# Pairing a minibinder with the edge of HypA

The surface this binder covers consists of the target's last strand, the charged tail that follows it, and the end of a neighbouring helix with its adjoining loop. The target is HypA, a nickel metallochaperone for hydrogenase maturation, from an Omnitrophica bacterium. The 94-residue minibinder meets it with its fourth strand and first helix.

Target sequence: MHEYSLVNSVIKSIINKTKDLNIKKITSIKIKLGKLKMVSKEEFQDTFSFLASNTICEGAKLDIEETDDDILEIENIEVESDKD

Starting binder: NPEDEKEQEEQLAYIKEKAKPYIREAEKKGISYEVYHHLGKEEEGGELYPVAELLILFSDGTAIFLKVKKKRLRISWFKDAKQISPELLRRLLQ

All structures and binding effects here are computed, so they are informed guesses and not measurements. Each variant is built on and compared with the working design, the best so far, and its edits carry forward only where stated.

## The pairing strand and its neighbours

Would swapping the starting binder for the W77E variant improve predicted binding? No, it is a setback. Binder Trp77, on the fourth strand, lies against target Lys17, Ile74 and Ile77. Glutamate forms a salt bridge with Lys17 but loses both isoleucines and the backbone hydrogen bonds, and the pose shifts. The charge pair apparently cannot replace a broad nonpolar surface.

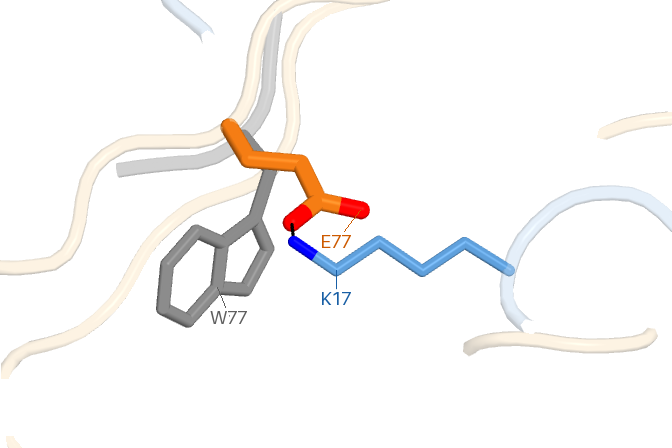
W77E beside target Lys17, with the old binder laid onto the new pose, the old side chain gray, the new one orange and target residues blue. Each close-up shows one of several predicted models, with close polar atoms joined by dashes; some don't hold up in repeat predictions, and the text doesn't count them.

Is L73F+S76D expected to be affinity-enhancing or affinity-reducing? It is expected to be enhancing, and becomes the working design. The strand pairing slides by two residues: binder position 73 now bonds to the backbone of target Val79 instead of Ser81. Binder Ser76 hydrogen-bonded to target Glu78, whereas Asp76 bonds to and rests against target Asn76. This variant alone cannot assign credit to either edit.

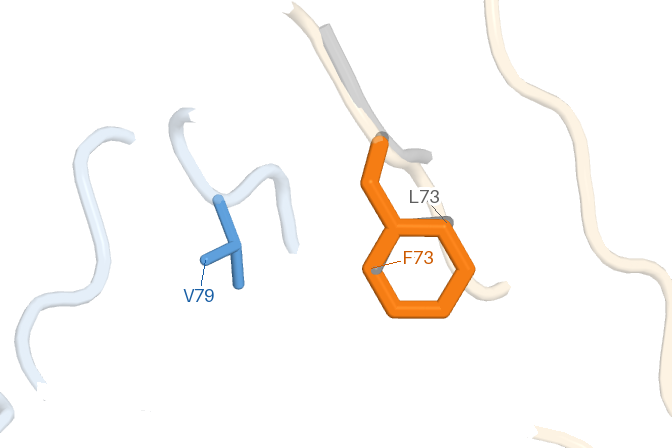
L73F near target Val79, with the old binder laid onto the new pose.

Is complex formation favoured or disfavoured by Q83R? Neither, according to the prediction. Gln83, in a binder loop, has no steady contact. Arginine gains a salt bridge with target Glu73 while binder Lys79 loses its own, so the two may simply trade roles.

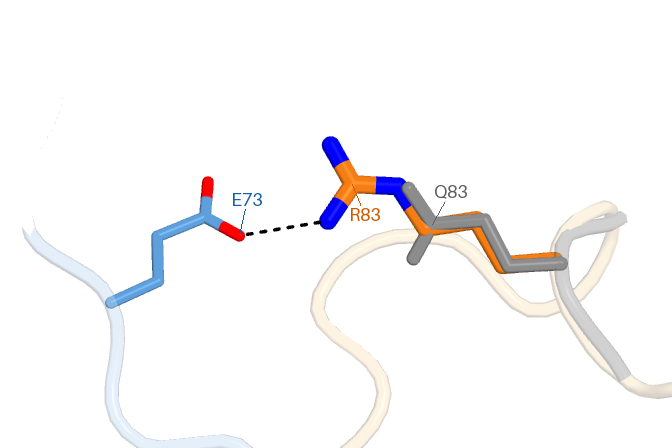
Q83R near target Glu73.

Should I expect D76Y+W77R to leave binding intact or change it? Expect a large change for the worse. Binder Asp76 engaged target Asn76, and Trp77 covered a patch including target Lys17, Thr18, Ile74 and Ile77. The variant cannot be placed reliably, so its contacts are unknown. Arginine may suit that partly nonpolar, lysine-bordered patch poorly, but the edits cannot be separated.

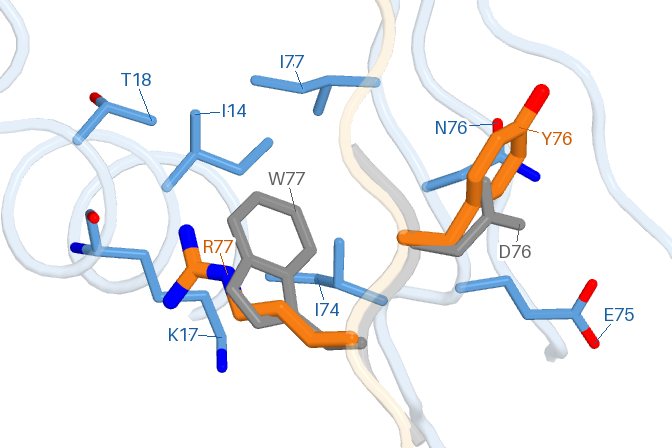
D76Y+W77R laid onto the earlier pose, near target Lys17, Ile74, Asn76 and Ile77.

Does W77F bring about stronger binding than the working design? No, predicted binding weakens. Phenylalanine keeps target Lys17, Ile74 and the backbone bond to Glu75, but loses Thr18, Asn76 and Ile77. Binder Asp76 also loses its hydrogen bond. A single ring seems too small to span the patch.

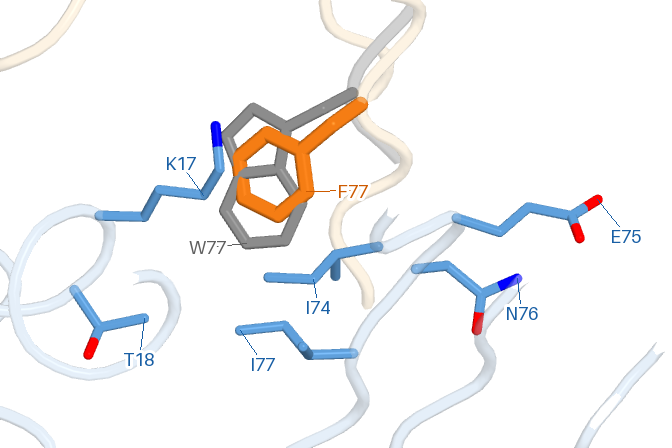
W77F among target Lys17, Thr18, Ile74 and Ile77.

## The helix and loops flanking the strand

Does K18R+W77Y enhance binding? No, it greatly reduces predicted binding. Lys18, on the binder's first helix, hydrogen-bonds to the backbone of target Leu21. Arginine exchanges that bond for packing on Leu21 and a salt bridge with target Asp82. Tyrosine covers only what phenylalanine did, and binder Asp76 and Lys79 lose polar contacts. Either edit could be costly.

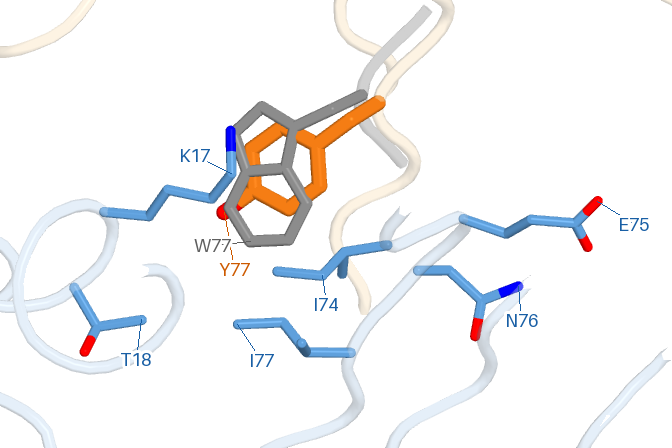
W77Y among target Lys17, Thr18, Ile74 and Ile77.

Would swapping the working design for K18I+K71Y be a predicted improvement? No, it is a setback. Binder Ile18 only grazes target Leu21, and binder Pro21 and Tyr22 lose their hold on it too. In a binder loop, Tyr71 keeps lysine's backbone pairing with target Ser81 and adds another hydrogen bond. The losses around Leu21 may outweigh the gains, though neither edit is isolated.

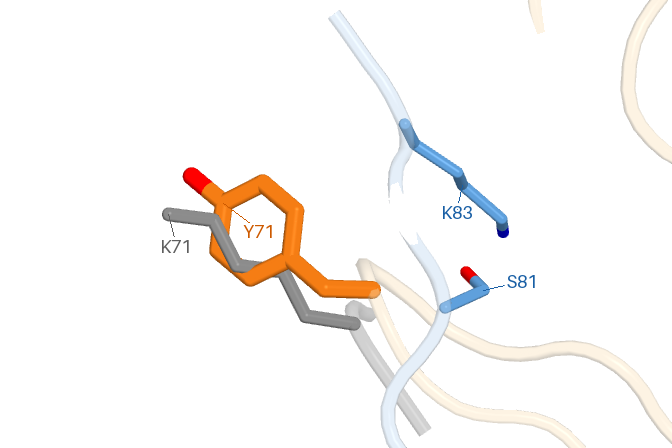
K71Y near target Ser81 and Lys83.

Is K71N expected to raise or lower affinity? It is expected to do neither. Asparagine preserves the backbone pairing with target Ser81, which suggests that binder position 71 works mainly through its main chain. New contacts from the binder's helix to target Asp82 and Lys83 bring no evident benefit.

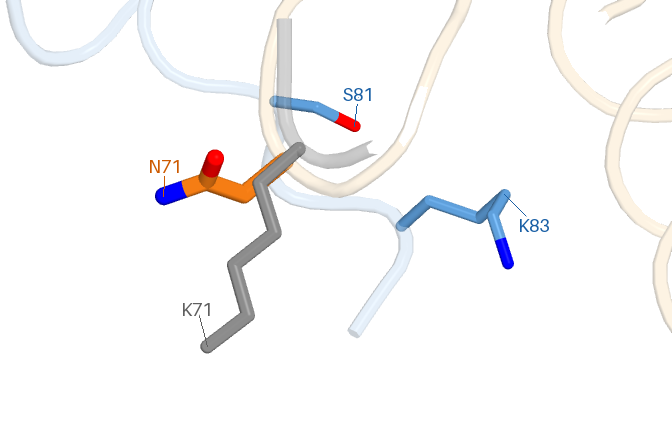
K71N near target Ser81 and Lys83.

Is complex formation favoured or disfavoured by K79L? It is predicted to be strongly disfavoured. Lys79, in the loop after the binder's fourth strand, lies against target Glu73 and forms a salt bridge with it. Leucine is uncharged and hardly reaches it, so a positive partner for this acid probably matters.

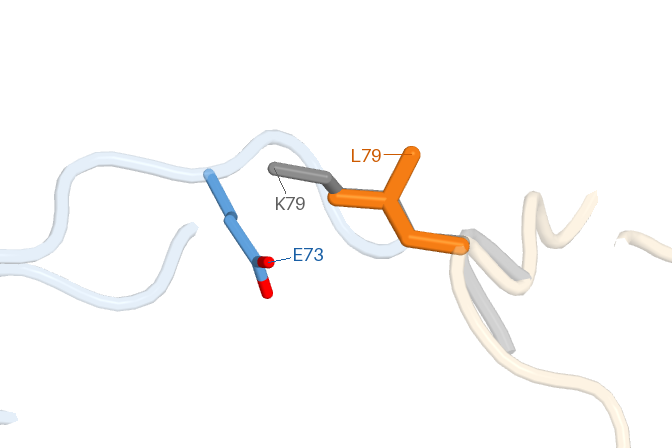
K79L near target Glu73.

Should I expect K18V to leave binding intact? No, expect a large change for the worse. Valine touches target Leu21, but its side chain cannot donate lysine's hydrogen bond to that backbone. Binder Trp77 also loses target Thr18. Nonpolar contact seems a poor substitute for the long, amine-tipped chain.

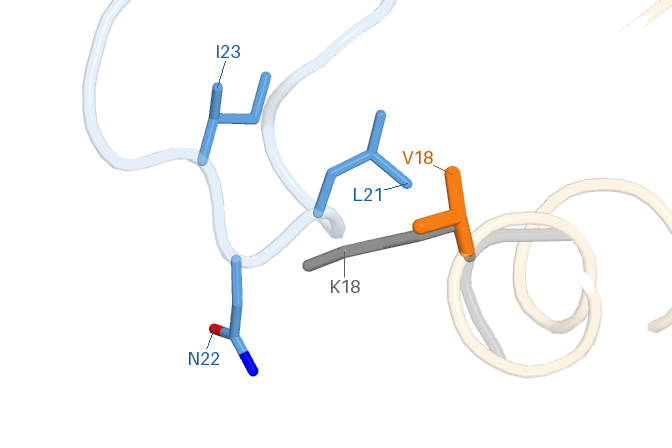
K18V beside target Leu21, Asn22 and Ile23.

Does R74Q+D76E bring about stronger binding? No, predicted binding weakens sharply. On the binder's pairing strand, Gln74 just brushes target Asn76, Ile77 and Glu78, as arginine did. Glu76 still rests on target Asn76 but lacks aspartate's hydrogen bond. New helix contacts with target Asp82 do not rescue the pair.

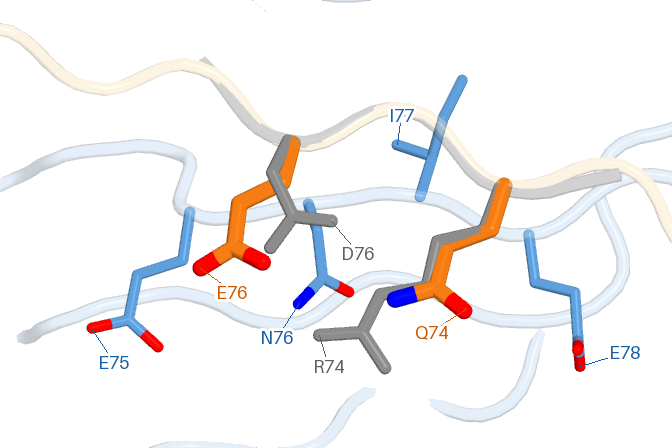
R74Q+D76E opposite target Glu75, Asn76, Ile77 and Glu78.

Does K18A enhance binding? No, it greatly reduces predicted binding. Alanine scarcely reaches target Leu21, and binder Trp77 again loses target Thr18. Every replacement of binder Lys18 gives up the bond to the Leu21 backbone, which points to that bond as an anchor.

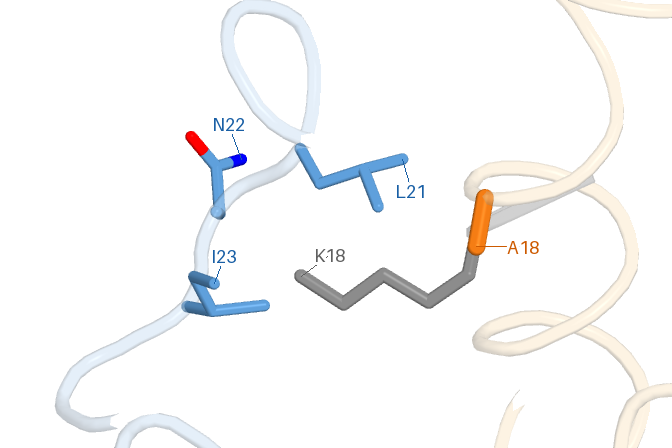
K18A beside target Leu21, Asn22 and Ile23.

Would swapping the working design for R74Q alone improve predicted binding? No, it is a large setback. Both side chains only skim target Asn76, Ile77 and Glu78, so contacts do not explain it. Losing positive charge opposite an acidic strand is one possibility. Because this edit suffices for a large loss, the earlier pair says little about D76E.

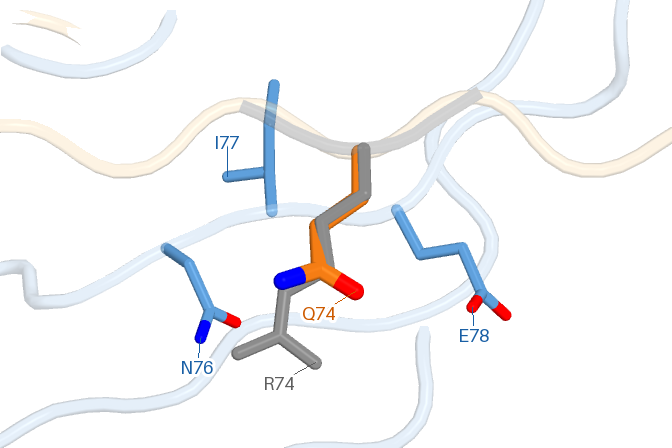
R74Q opposite target Asn76, Ile77 and Glu78.

## Around the target's tail

Is V68Q expected to be affinity-enhancing or affinity-reducing? It is expected to be enhancing, and joins the working design. Val68, on the binder's third strand, has no steady contact. The longer, polar glutamine hydrogen-bonds to target Ser81 and lies against Lys83. Binder Glu7 and Glu10 gain salt bridges with that lysine, suggesting a more firmly held tail.

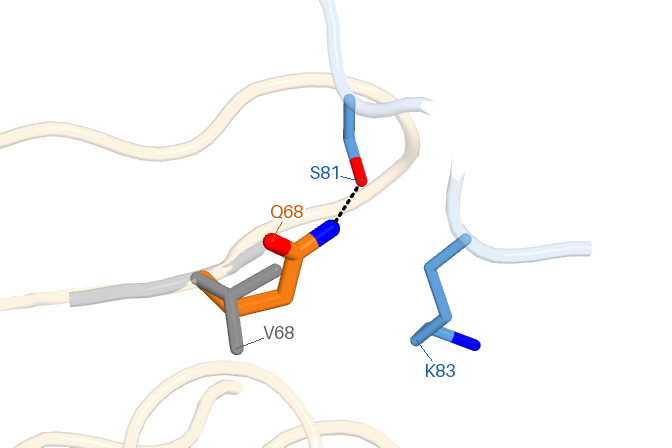
V68Q near target Ser81 and Lys83.

Is complex formation favoured or disfavoured by F73L? It is predicted to be favoured, so the original leucine returns to the working design. Both residues pair with and pack against target Val79. Binder Lys18 gains a salt bridge with target Asp82, and Lys71 another bond to Ser81, perhaps because leucine fits more easily. The shifted pairing persists without phenylalanine, hinting that S76D drove the earlier gain.

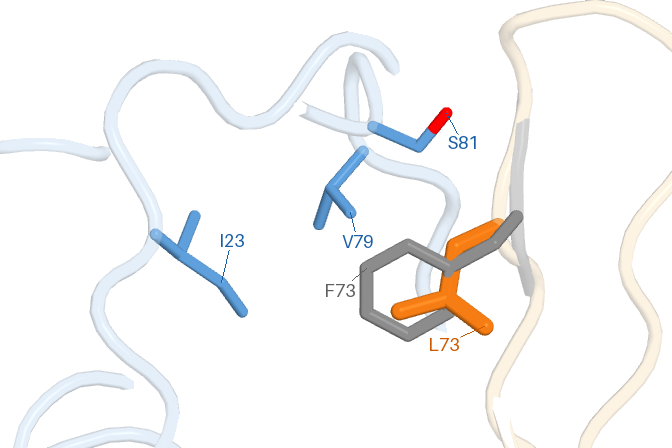
F73L near target Ile23, Val79 and Ser81.

Should I expect K70E to leave binding intact or change it? Expect it to stay intact. Lys70, in a binder loop, only grazes target Ser81, and glutamate makes no steady contact. Binder Arg72 loses its salt bridge with target Glu78, yet the charge reversal is tolerated, probably because the position is peripheral.

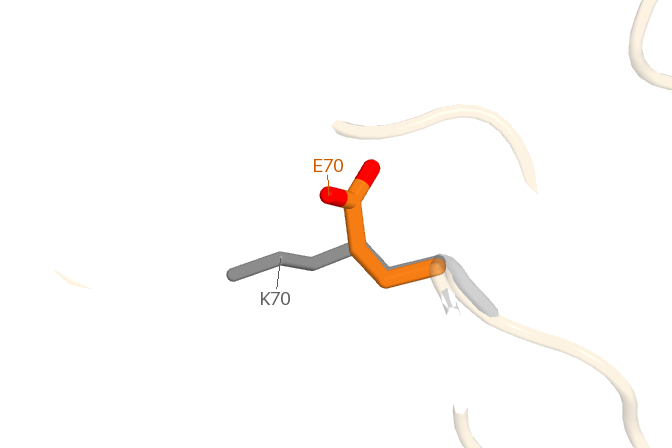
K70E, with no target residue close enough to be drawn.

Does Q68T bring about stronger binding than the working design? No, predicted binding weakens. Threonine loses glutamine's contacts with target Ser81 and Lys83, and binder Glu7 and Gln11 let go of that lysine. Like valine, threonine is short and branched, so polarity without reach appears insufficient.

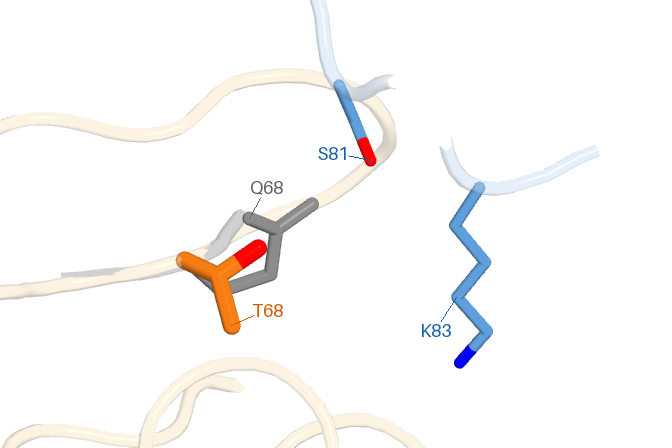
Q68T near target Ser81 and Lys83.

## The target's helix end and loop

Does P21S+G40A enhance binding? No, predicted binding is essentially unaltered. Pro21, in the binder's first helix, touches target Asp20 and Leu21, while serine keeps only Asp20. Position 40, on the binder's first strand, has no steady contact either way. Proline's contact with Leu21 looks dispensable, at least in this combination.

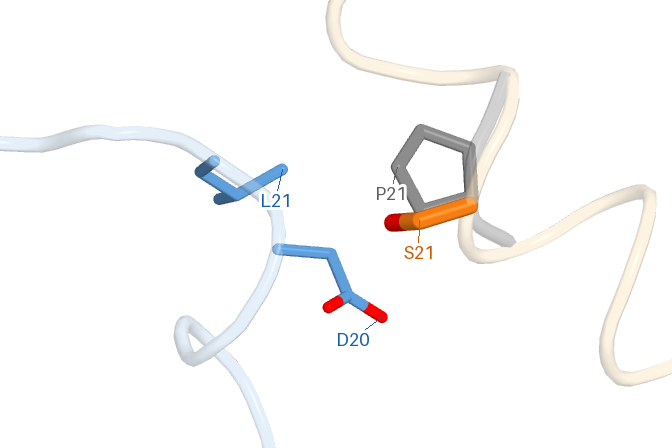
P21S beside target Asp20 and Leu21.

Would swapping the working design for W77H improve predicted binding? No, it is a large setback. Histidine retains only target Lys17, losing Ile74, Asn76, Ile77 and the backbone bond to Glu75. Its small, polar ring seems unable to cover the patch that tryptophan does.

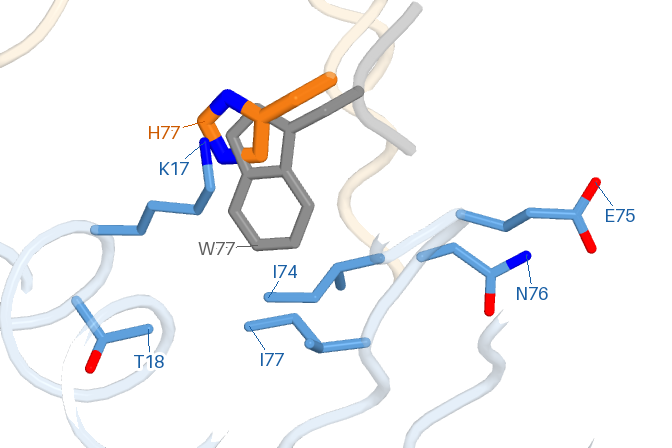
W77H among target Lys17, Ile74, Glu75 and Ile77.

## What the target wants from a binder

The best design overall carries V68Q+S76D. It is predicted to bind far better than the start, with a confidently modelled interface.

Final binder: NPEDEKEQEEQLAYIKEKAKPYIREAEKKGISYEVYHHLGKEEEGGELYPVAELLILFSDGTAIFLKQKKKRLRIDWFKDAKQISPELLRRLLQ

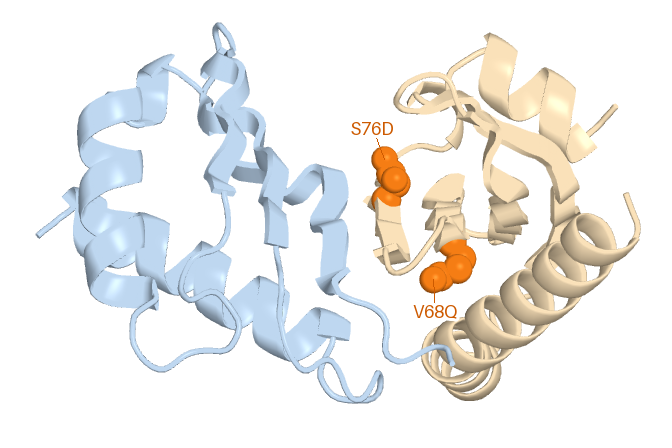
The final complex, with the target pale blue, the binder pale orange and side chains that differ from the start as orange spheres.

The predictions favour a strand whose binder positions 71, 73, 75 and 77 pair with the backbones of target Ser81, Val79, Ile77 and Glu75. Binder position 77 wants tryptophan's broad ring over target Lys17, Ile74 and Ile77. Leucine is preferred to phenylalanine at binder position 73, and aspartate at 76 appears to suit target Asn76, though that edit is never tested alone.

On the flanks, the predictions favour binder Lys18 reaching the backbone of target Leu21, Lys79 facing target Glu73, and Arg74 opposite the acidic strand. Binder position 68 does best with glutamine, a polar chain long enough to reach target Ser81 and Lys83. Binder positions 21, 40, 70, 71 and 83 look more tolerant.

The changes to avoid, as modelled, are smaller rings or charged residues at binder position 77, short branched residues at 68, and loss of the long basic side chains at 18, 74 and 79.